Side-chain substitutions in a minibinder against an HD domain-containing protein

The target was an HD domain-containing protein from Pseudomonas.

Target sequence: MQRSKDAYGTGNLFIAFAQAVAAYNRGEQNLAQAMGTAALVMENGGDEEQVIAALLLGHVHGHQPTHVSRIHRQFGGRVLRIVLECGLLMPKQGYLEPVDSGLLMDHLAEMQHDSLLVSVCSAIDGANRLLRALHAGDARYRSAHHRLTAVSYYESLIWGFSKYPLIPYKALKDVVTRVMLKAG

Starting binder sequence: MIRYRKRLPDGRPPTPADRGAALRALARLFERVTTARGEQAVIAAVARFFRAIVRGEVPEEIDEDEFLRL

In silico complex, binder last:
């Protein structure tokens, strides 16, 4: 029976989901965002550990020691590494800020390919969420300054991700193009 | 009642990409419902859907009104 390459185990994935729910209940993570990112990782050929990491990205913002230790013990070093590497790129608050190009390149250069895939999927999910918020007339984006700042953030990510041709940065570019049309 | 399938309409079993697409639809539904309804019953329903999806069973159709009545 050859199922290890294309199969997801239900136990570890459900444990990760339960932890994402717990973080959501504590106000520490957006569960829809966690599921959306995980879904994109599945759609783009990610393995089980990458999907688990996608569910947990919000858990280590700020590198809280108890969350780091729990993830390592429960899911292993690869999952933890992916979560930590991707966490360096995640927005801290609900607002996006311009990205320093040098810092962005330094962060991306430290990421292995498996982390780059999860990161770009997180960005695609975020861009789609931004597009939906703009479409709905969300008050957060009533200000042209906020809309342009958000576009600039994603343009910086596209520029950085474009240096890594084996990840789906073009999917991100396609979504952000639609964001630009709606934001302007 | 939400129904699950072990096979897509064309008779093939779901791939990881098919499961991903189902999970993405679930995430969208959860986001819409949580802006309208109480969260804990909705989370319990989402957990059942998530478990099915990772086992390779995709929902045949997600009825938003039935989901909201949880």
């Amino acid at each position: 029976m050859q199922r290890s390459k294309d199969a997801y185990g239900t136990g570890n994935l459900f444990i990760a989901f339960a932890q994402a729910v717990a973080a959501y209940n504590r106000g520490e993570q957006n569960l829809a965002q966690a599921m959306g990112t995980a879904a994109l990782v599945m759609e783009n050929g990610g393995d089980e550990e990458q999907v688990i990491a996608a569910l947990l990205l919000g858990h280590v913002h700020g590198h809280q020691p108890t969350h780091v230790s729990r993830i390592h013990r429960q899911f292993g070093g690869r999952v933890l590494r992916i979560v930590l590497e991707c966490g360096l790129l995640m927005p801290k608050q609900g607002y996006l800020e311009p990205v320093d190009s040098g810092l962005l390149m330094d962060h991306l250069a430290e990421m292995q390919h498996d982390s780059l895939l999860v990161s770009v999927c997180s960005a695609i999910d975020g861009a789609n969420r931004l597009l939906r918020a703009l479409h709905a007339g969300d008050a957060r984006y009533r200000s042209a300054h906020h809309r342009l700042t958000a576009v600039s953030y994603y343009e910086s990510l596209i520029w950085g991700f474009s240096k890594y041709p084996l990840i789906p940065y073009k999917a991100l570019k396609d979504v952000v193009t639609r964001v630009m049309l709606k934001a302007g | 009642m939400i129904r699950y399938r072990k096979r897509l309409p064309d008779g093939r079993p779901p791939t990881p990409a098919d499961r991903g697409a189902a999970l993405r639809a679930l995430a969208r539904l959860f986001e819409r419902v949580t802006t309208a309804r109480g969260e804990q019953a909705v989370i319990a329903a989402v957990a059942r859907f998530f478990r099915a999806i990772v086992r390779g069973e995709v929902p045949e159709e997600i009825d938003e009104d039935e989901f909201l009545r949880l």

All structures and binding effects described here came from computation rather than measurement.

1. When it came to R to Y at position 55, predicted binding improved over the starting design. In the binder's second helix, arginine had rested against target T10, whereas tyrosine lay against target F14 and hydrogen-bonded to its backbone. This pairing of aromatic and polar contact probably outweighed small packing losses nearby. The variant became the parent for the next round.

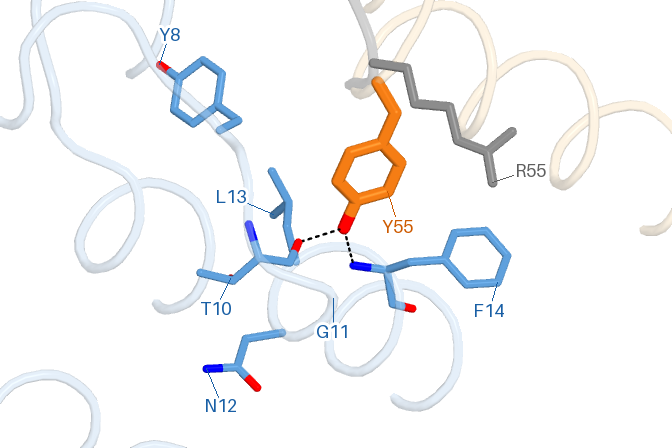
R to Y at position 55 near target T10 and F14, with the old side chain gray, the new one orange and target residues blue. Each close-up shows one of several predicted models, with close polar atoms joined by dashes; the text goes by what most predictions agree on, which may be fewer bonds.

2. Taken alone, V to T at position 54 was predicted to bind far more tightly than the parent. This second-helix residue moved from target L13 to G9, in a loop, while binder I43 gained target F17 and L31. Threonine keeps valine's branched shape but adds a hydroxyl, which may have suited the loop backbone, although no hydrogen bond was identified. The substitution was carried forward.

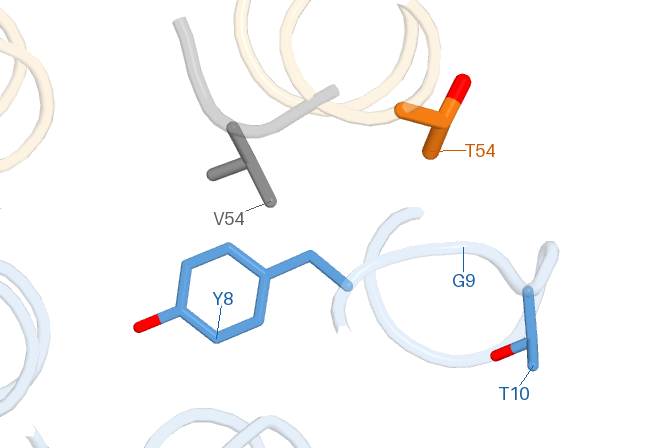
V to T at position 54 near target Y8, G9 and T10, with the old binder laid onto the new pose.

3. Judged against the parent, T to A at position 54 conferred greatly diminished predicted binding. Alanine lost the contact with target G9 and only grazed T10 and L13, and binder I43 lost its recent gains. A lone methyl group was probably too small here, and threonine was kept.

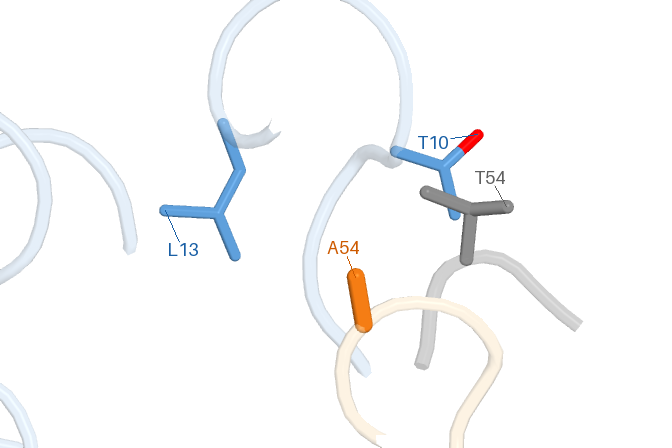
T to A at position 54 near target T10 and L13, with the old binder laid onto the new pose.

4. Modelled binding after G to Y at position 20 deteriorated sharply. This first-helix glycine had lightly brushed target A39, M42 and E43, and with tyrosine the complex could not be modelled confidently. The helices may have approached too closely to admit a ring, so glycine remained.

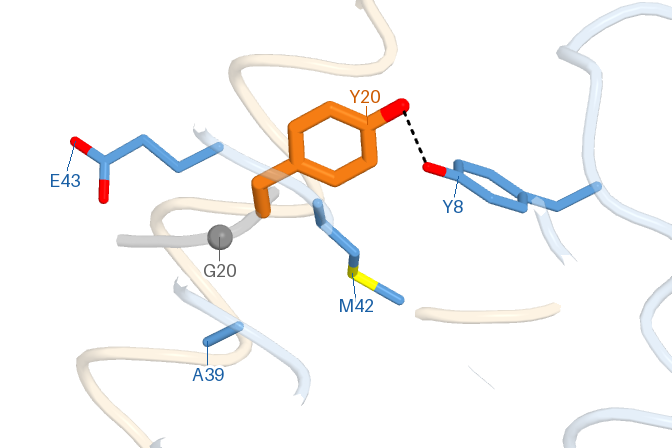
G to Y at position 20 near target A39, M42 and E43.

5. Once T to M at position 54 was considered, binding was expected to fall far below the parent's. Methionine traded target G9 for L13, F14 and M42, while binder L23 lost its own contact with M42. Together with the alanine and valine results, this suggested a site favoring a compact, branched and partly polar side chain over greater hydrophobic reach. The variant was discarded.

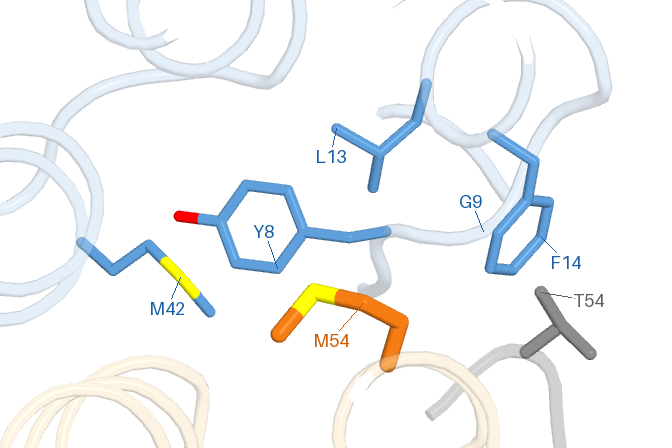
T to M at position 54 near target G9, L13, F14 and M42, with the old binder laid onto the new pose.

6. With R to K at position 24, the binder greatly underperformed the parent in prediction. Both residues formed a salt bridge from the first helix to target E43, but lysine leaned on target L40 rather than A39, and binder F49 lost target M42. Charge alone was apparently insufficient, and arginine's broader guanidinium group may have seated the helix better. Arginine was retained.

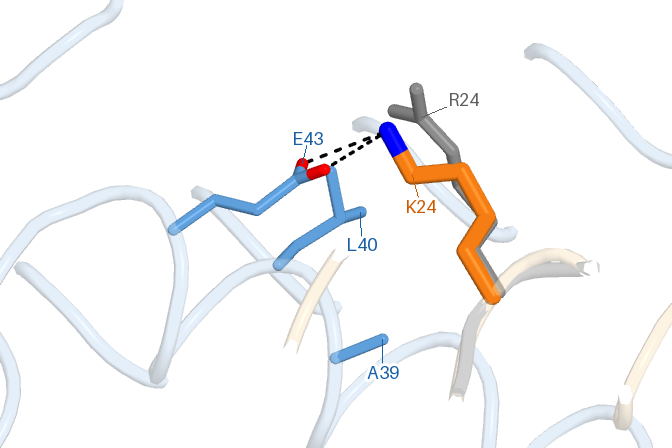
R to K at position 24 near target A39, L40 and E43.

7. As for E to L at position 31, predicted binding became much worse. Glutamate, in the first helix, had touched target A32 and formed salt bridges with target R129 and R132. The leucine variant had no reliable placement and was dropped. An uncharged side chain cannot pair with these arginines, which probably explained the loss.

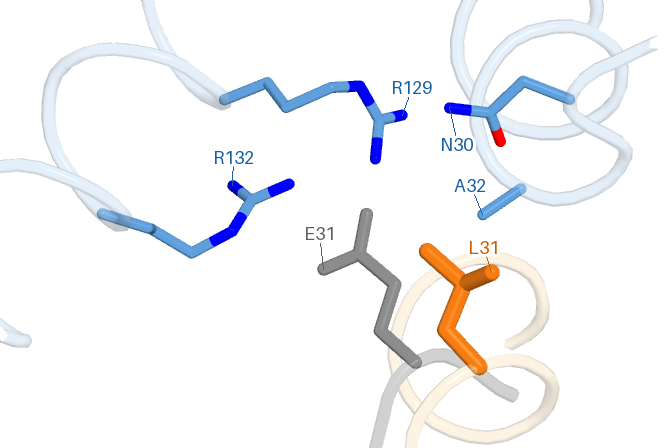
E to L at position 31 near target A32, R129 and R132, with the variant laid onto the earlier design's pose.

8. On its own, R to T at position 51 was expected to bind far less tightly than the parent. Arginine had lain against target F14 from the second helix, but threonine scarcely reached it. A long side chain may have been needed to cover the ring, and a new hydrogen bond between binder Q40 and target N25 evidently did not compensate. The parent was unchanged.

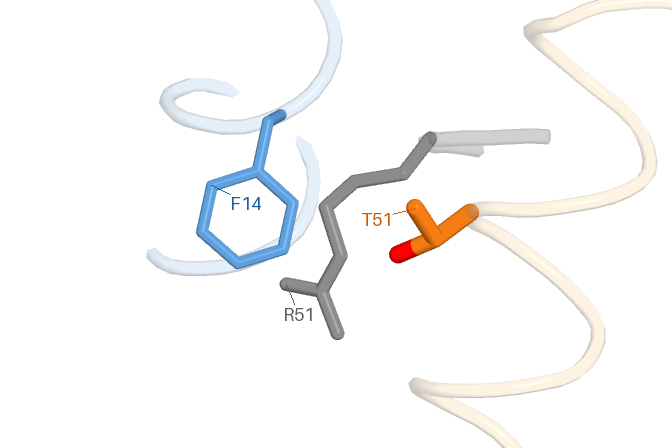
R to T at position 51 beside target F14.

9. Relative to the parent, I to M at position 43 conferred much weaker predicted binding. This second-helix isoleucine had met target F17, V21 and L31. Methionine kept only the last two, and binder A47 lost target F14 and F17. The branched, less flexible isoleucine probably fitted this hydrophobic patch better, and it stayed.

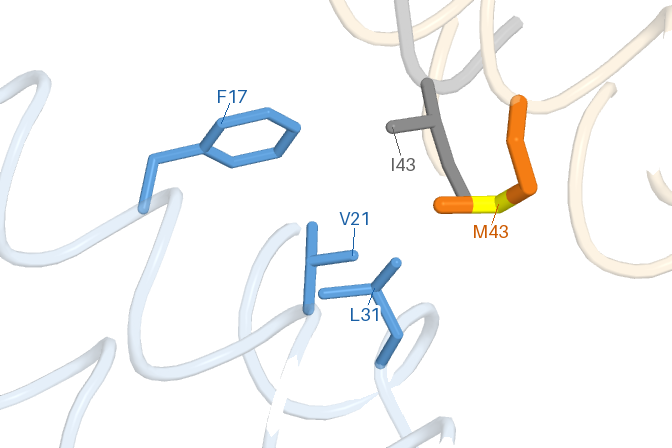
I to M at position 43 near target F17, V21 and L31.

10. Computed binding after A to S at position 47 remained comparable. Alanine, in the second helix, had contacted target F14 and F17, while serine contacted only F14. Their similar size may have made the hydroxyl tolerable, but without a gain serine was not adopted.

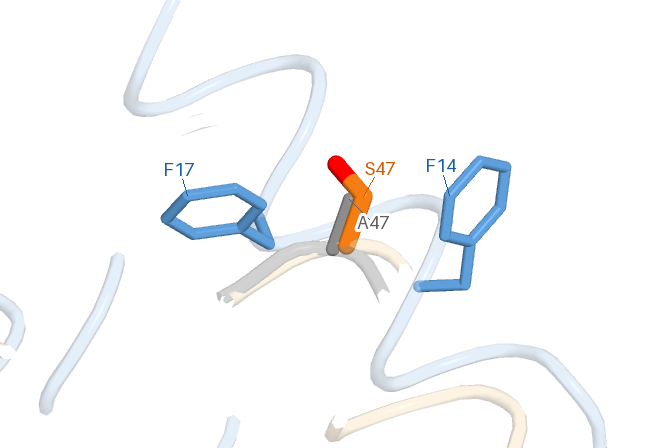
A to S at position 47 near target F14 and F17.

11. For E to D at position 31, binding was expected to stay about level with the parent. The shorter aspartate lost target A32 but preserved the salt bridges to R129 and R132. Set beside the leucine result, this implied that negative charge mattered more than length. Glutamate was kept.

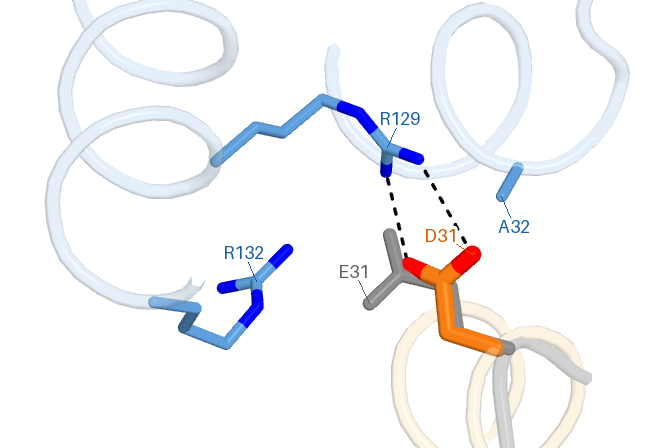
E to D at position 31 near target A32, R129 and R132.

12. Assessed with G to V at position 20, the binder was predicted to perform far below the parent. As with tyrosine, no dependable arrangement of the complex emerged. Even a modest side chain seemed too large for glycine's place beside target A39, M42 and E43, and valine was rejected.

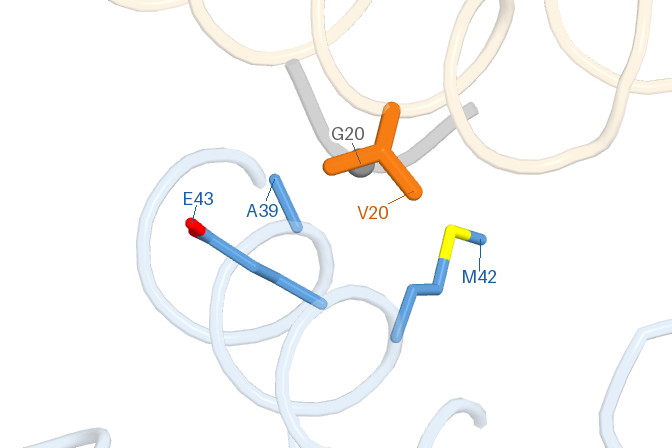
G to V at position 20 near target A39, M42 and E43.

13. When it came to I to L at position 53, predicted binding stayed about where it was. Both isomers reached from the second helix to target Y8, and binder F50 regained target F14. This loop contact appeared indifferent to where the side chain branched. Isoleucine remained in the parent.

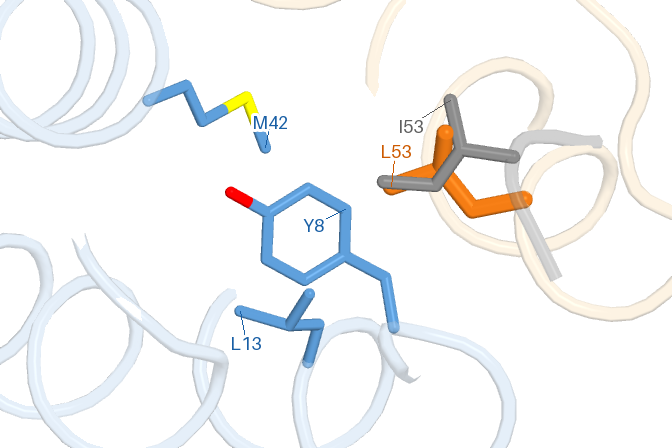
I to L at position 53 near target Y8, L13 and M42.

14. By itself, A to V at position 47 was predicted to bind much less tightly than the parent. Valine still touched target F14 and F17, but binder I43 shifted from target F17 and L31 to Y24. Since serine had been tolerated, the extra bulk probably disturbed the fit of the helix. Alanine was retained.

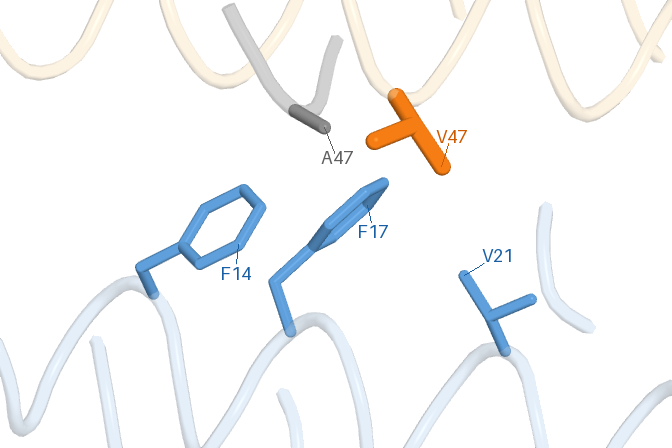
A to V at position 47 near target F14, F17 and V21.

15. Judged against the parent, R to W at position 19 conferred improved predicted binding. This first-helix residue exchanged a salt bridge with target D6 for contact with target Y8, which binder P16 also regained. Burying the tyrosine against a broad indole ring may have been worth more than the ion pair. This variant became the parent.

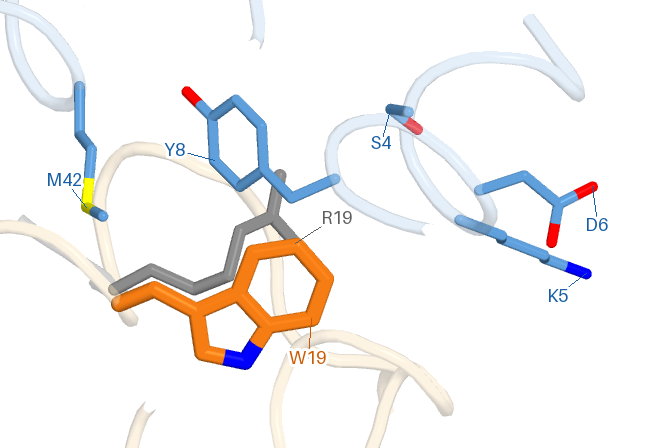
R to W at position 19 near target D6 and Y8.

16. Predicted binding after F to M at position 50 was little changed. From the second helix, methionine reached the same target residues as phenylalanine: L13, F14, F17 and L55. The pocket seemed to need hydrophobic bulk rather than a ring specifically. Phenylalanine stayed.

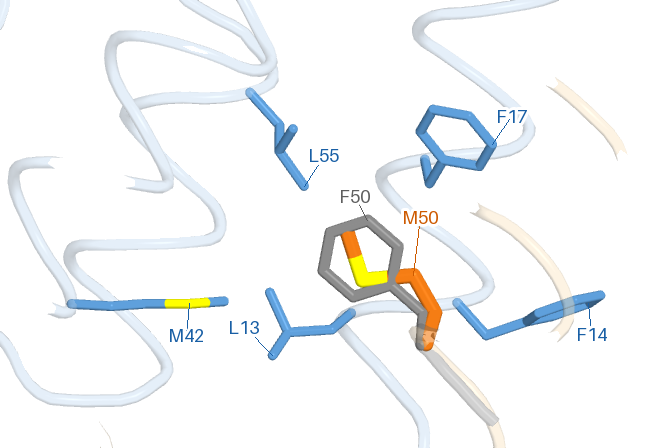
F to M at position 50 near target L13, F14, F17 and L55.

17. With G to M at position 20, binding was expected to decrease greatly relative to the parent. Once more the binder could not be positioned with confidence, and the variant was set aside. Aromatic, branched and flexible replacements had all fared alike, suggesting a lack of room against target A39, M42 and E43.

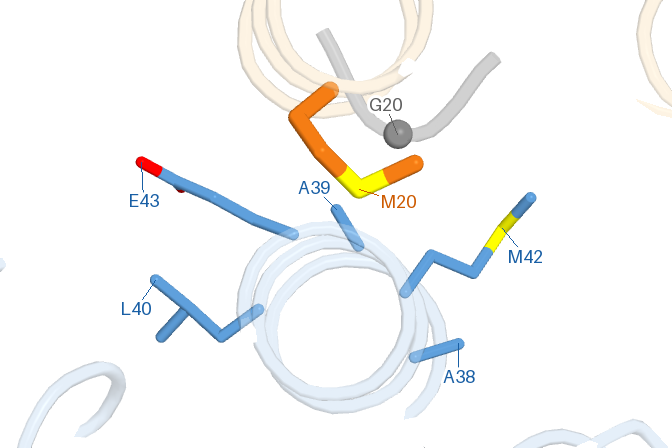
G to M at position 20 near target A39, M42 and E43.

The best design came from round 15 and combined R to Y at position 55, V to T at position 54 and R to W at position 19. Its interface was modelled confidently, and it was predicted to bind far better than the starting design.

Final binder sequence: MIRYRKRLPDGRPPTPADWGAALRALARLFERVTTARGEQAVIAAVARFFRAITYGEVPEEIDEDEFLRL

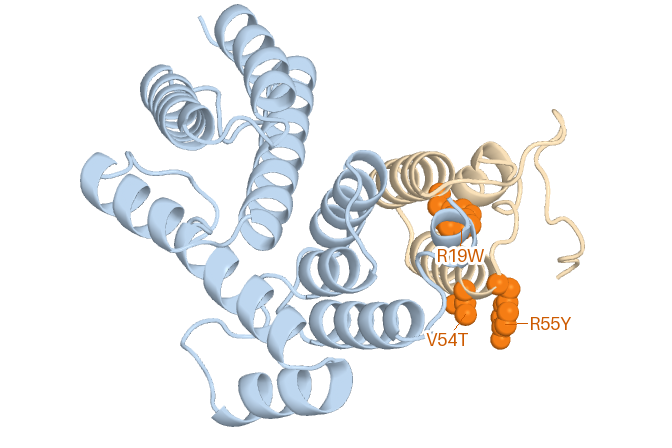
The whole final complex, with the target pale blue, the binder pale orange and side chains that differ from the start as orange spheres.

Overall, the predictions favored a closely fitted hydrophobic core. Binder L23, A27, F30 and V46, none of them varied, surrounded target M35. Beside them, target F14 and F17 were best served by isoleucine at binder position 43, a small residue at 47, a large hydrophobic one at 50 and arginine at 51. The target loop containing Y8 and G9 favored tryptophan at binder position 19, isoleucine or leucine at 53 and threonine at 54. Tyrosine at 55 had helped when introduced, although its contacts with target F14 were absent from the final model.

Two charged sites accompanied this core, with arginine favored at binder position 24 opposite target E43, and either acidic residue at 31 opposite target R129 and R132. The predictions argued against replacing G20 with anything bulky, adding branched bulk at 47, removing the charge at 31, shortening the side chain at 24 or 51, and using methionine at 43 or alanine or methionine at 54.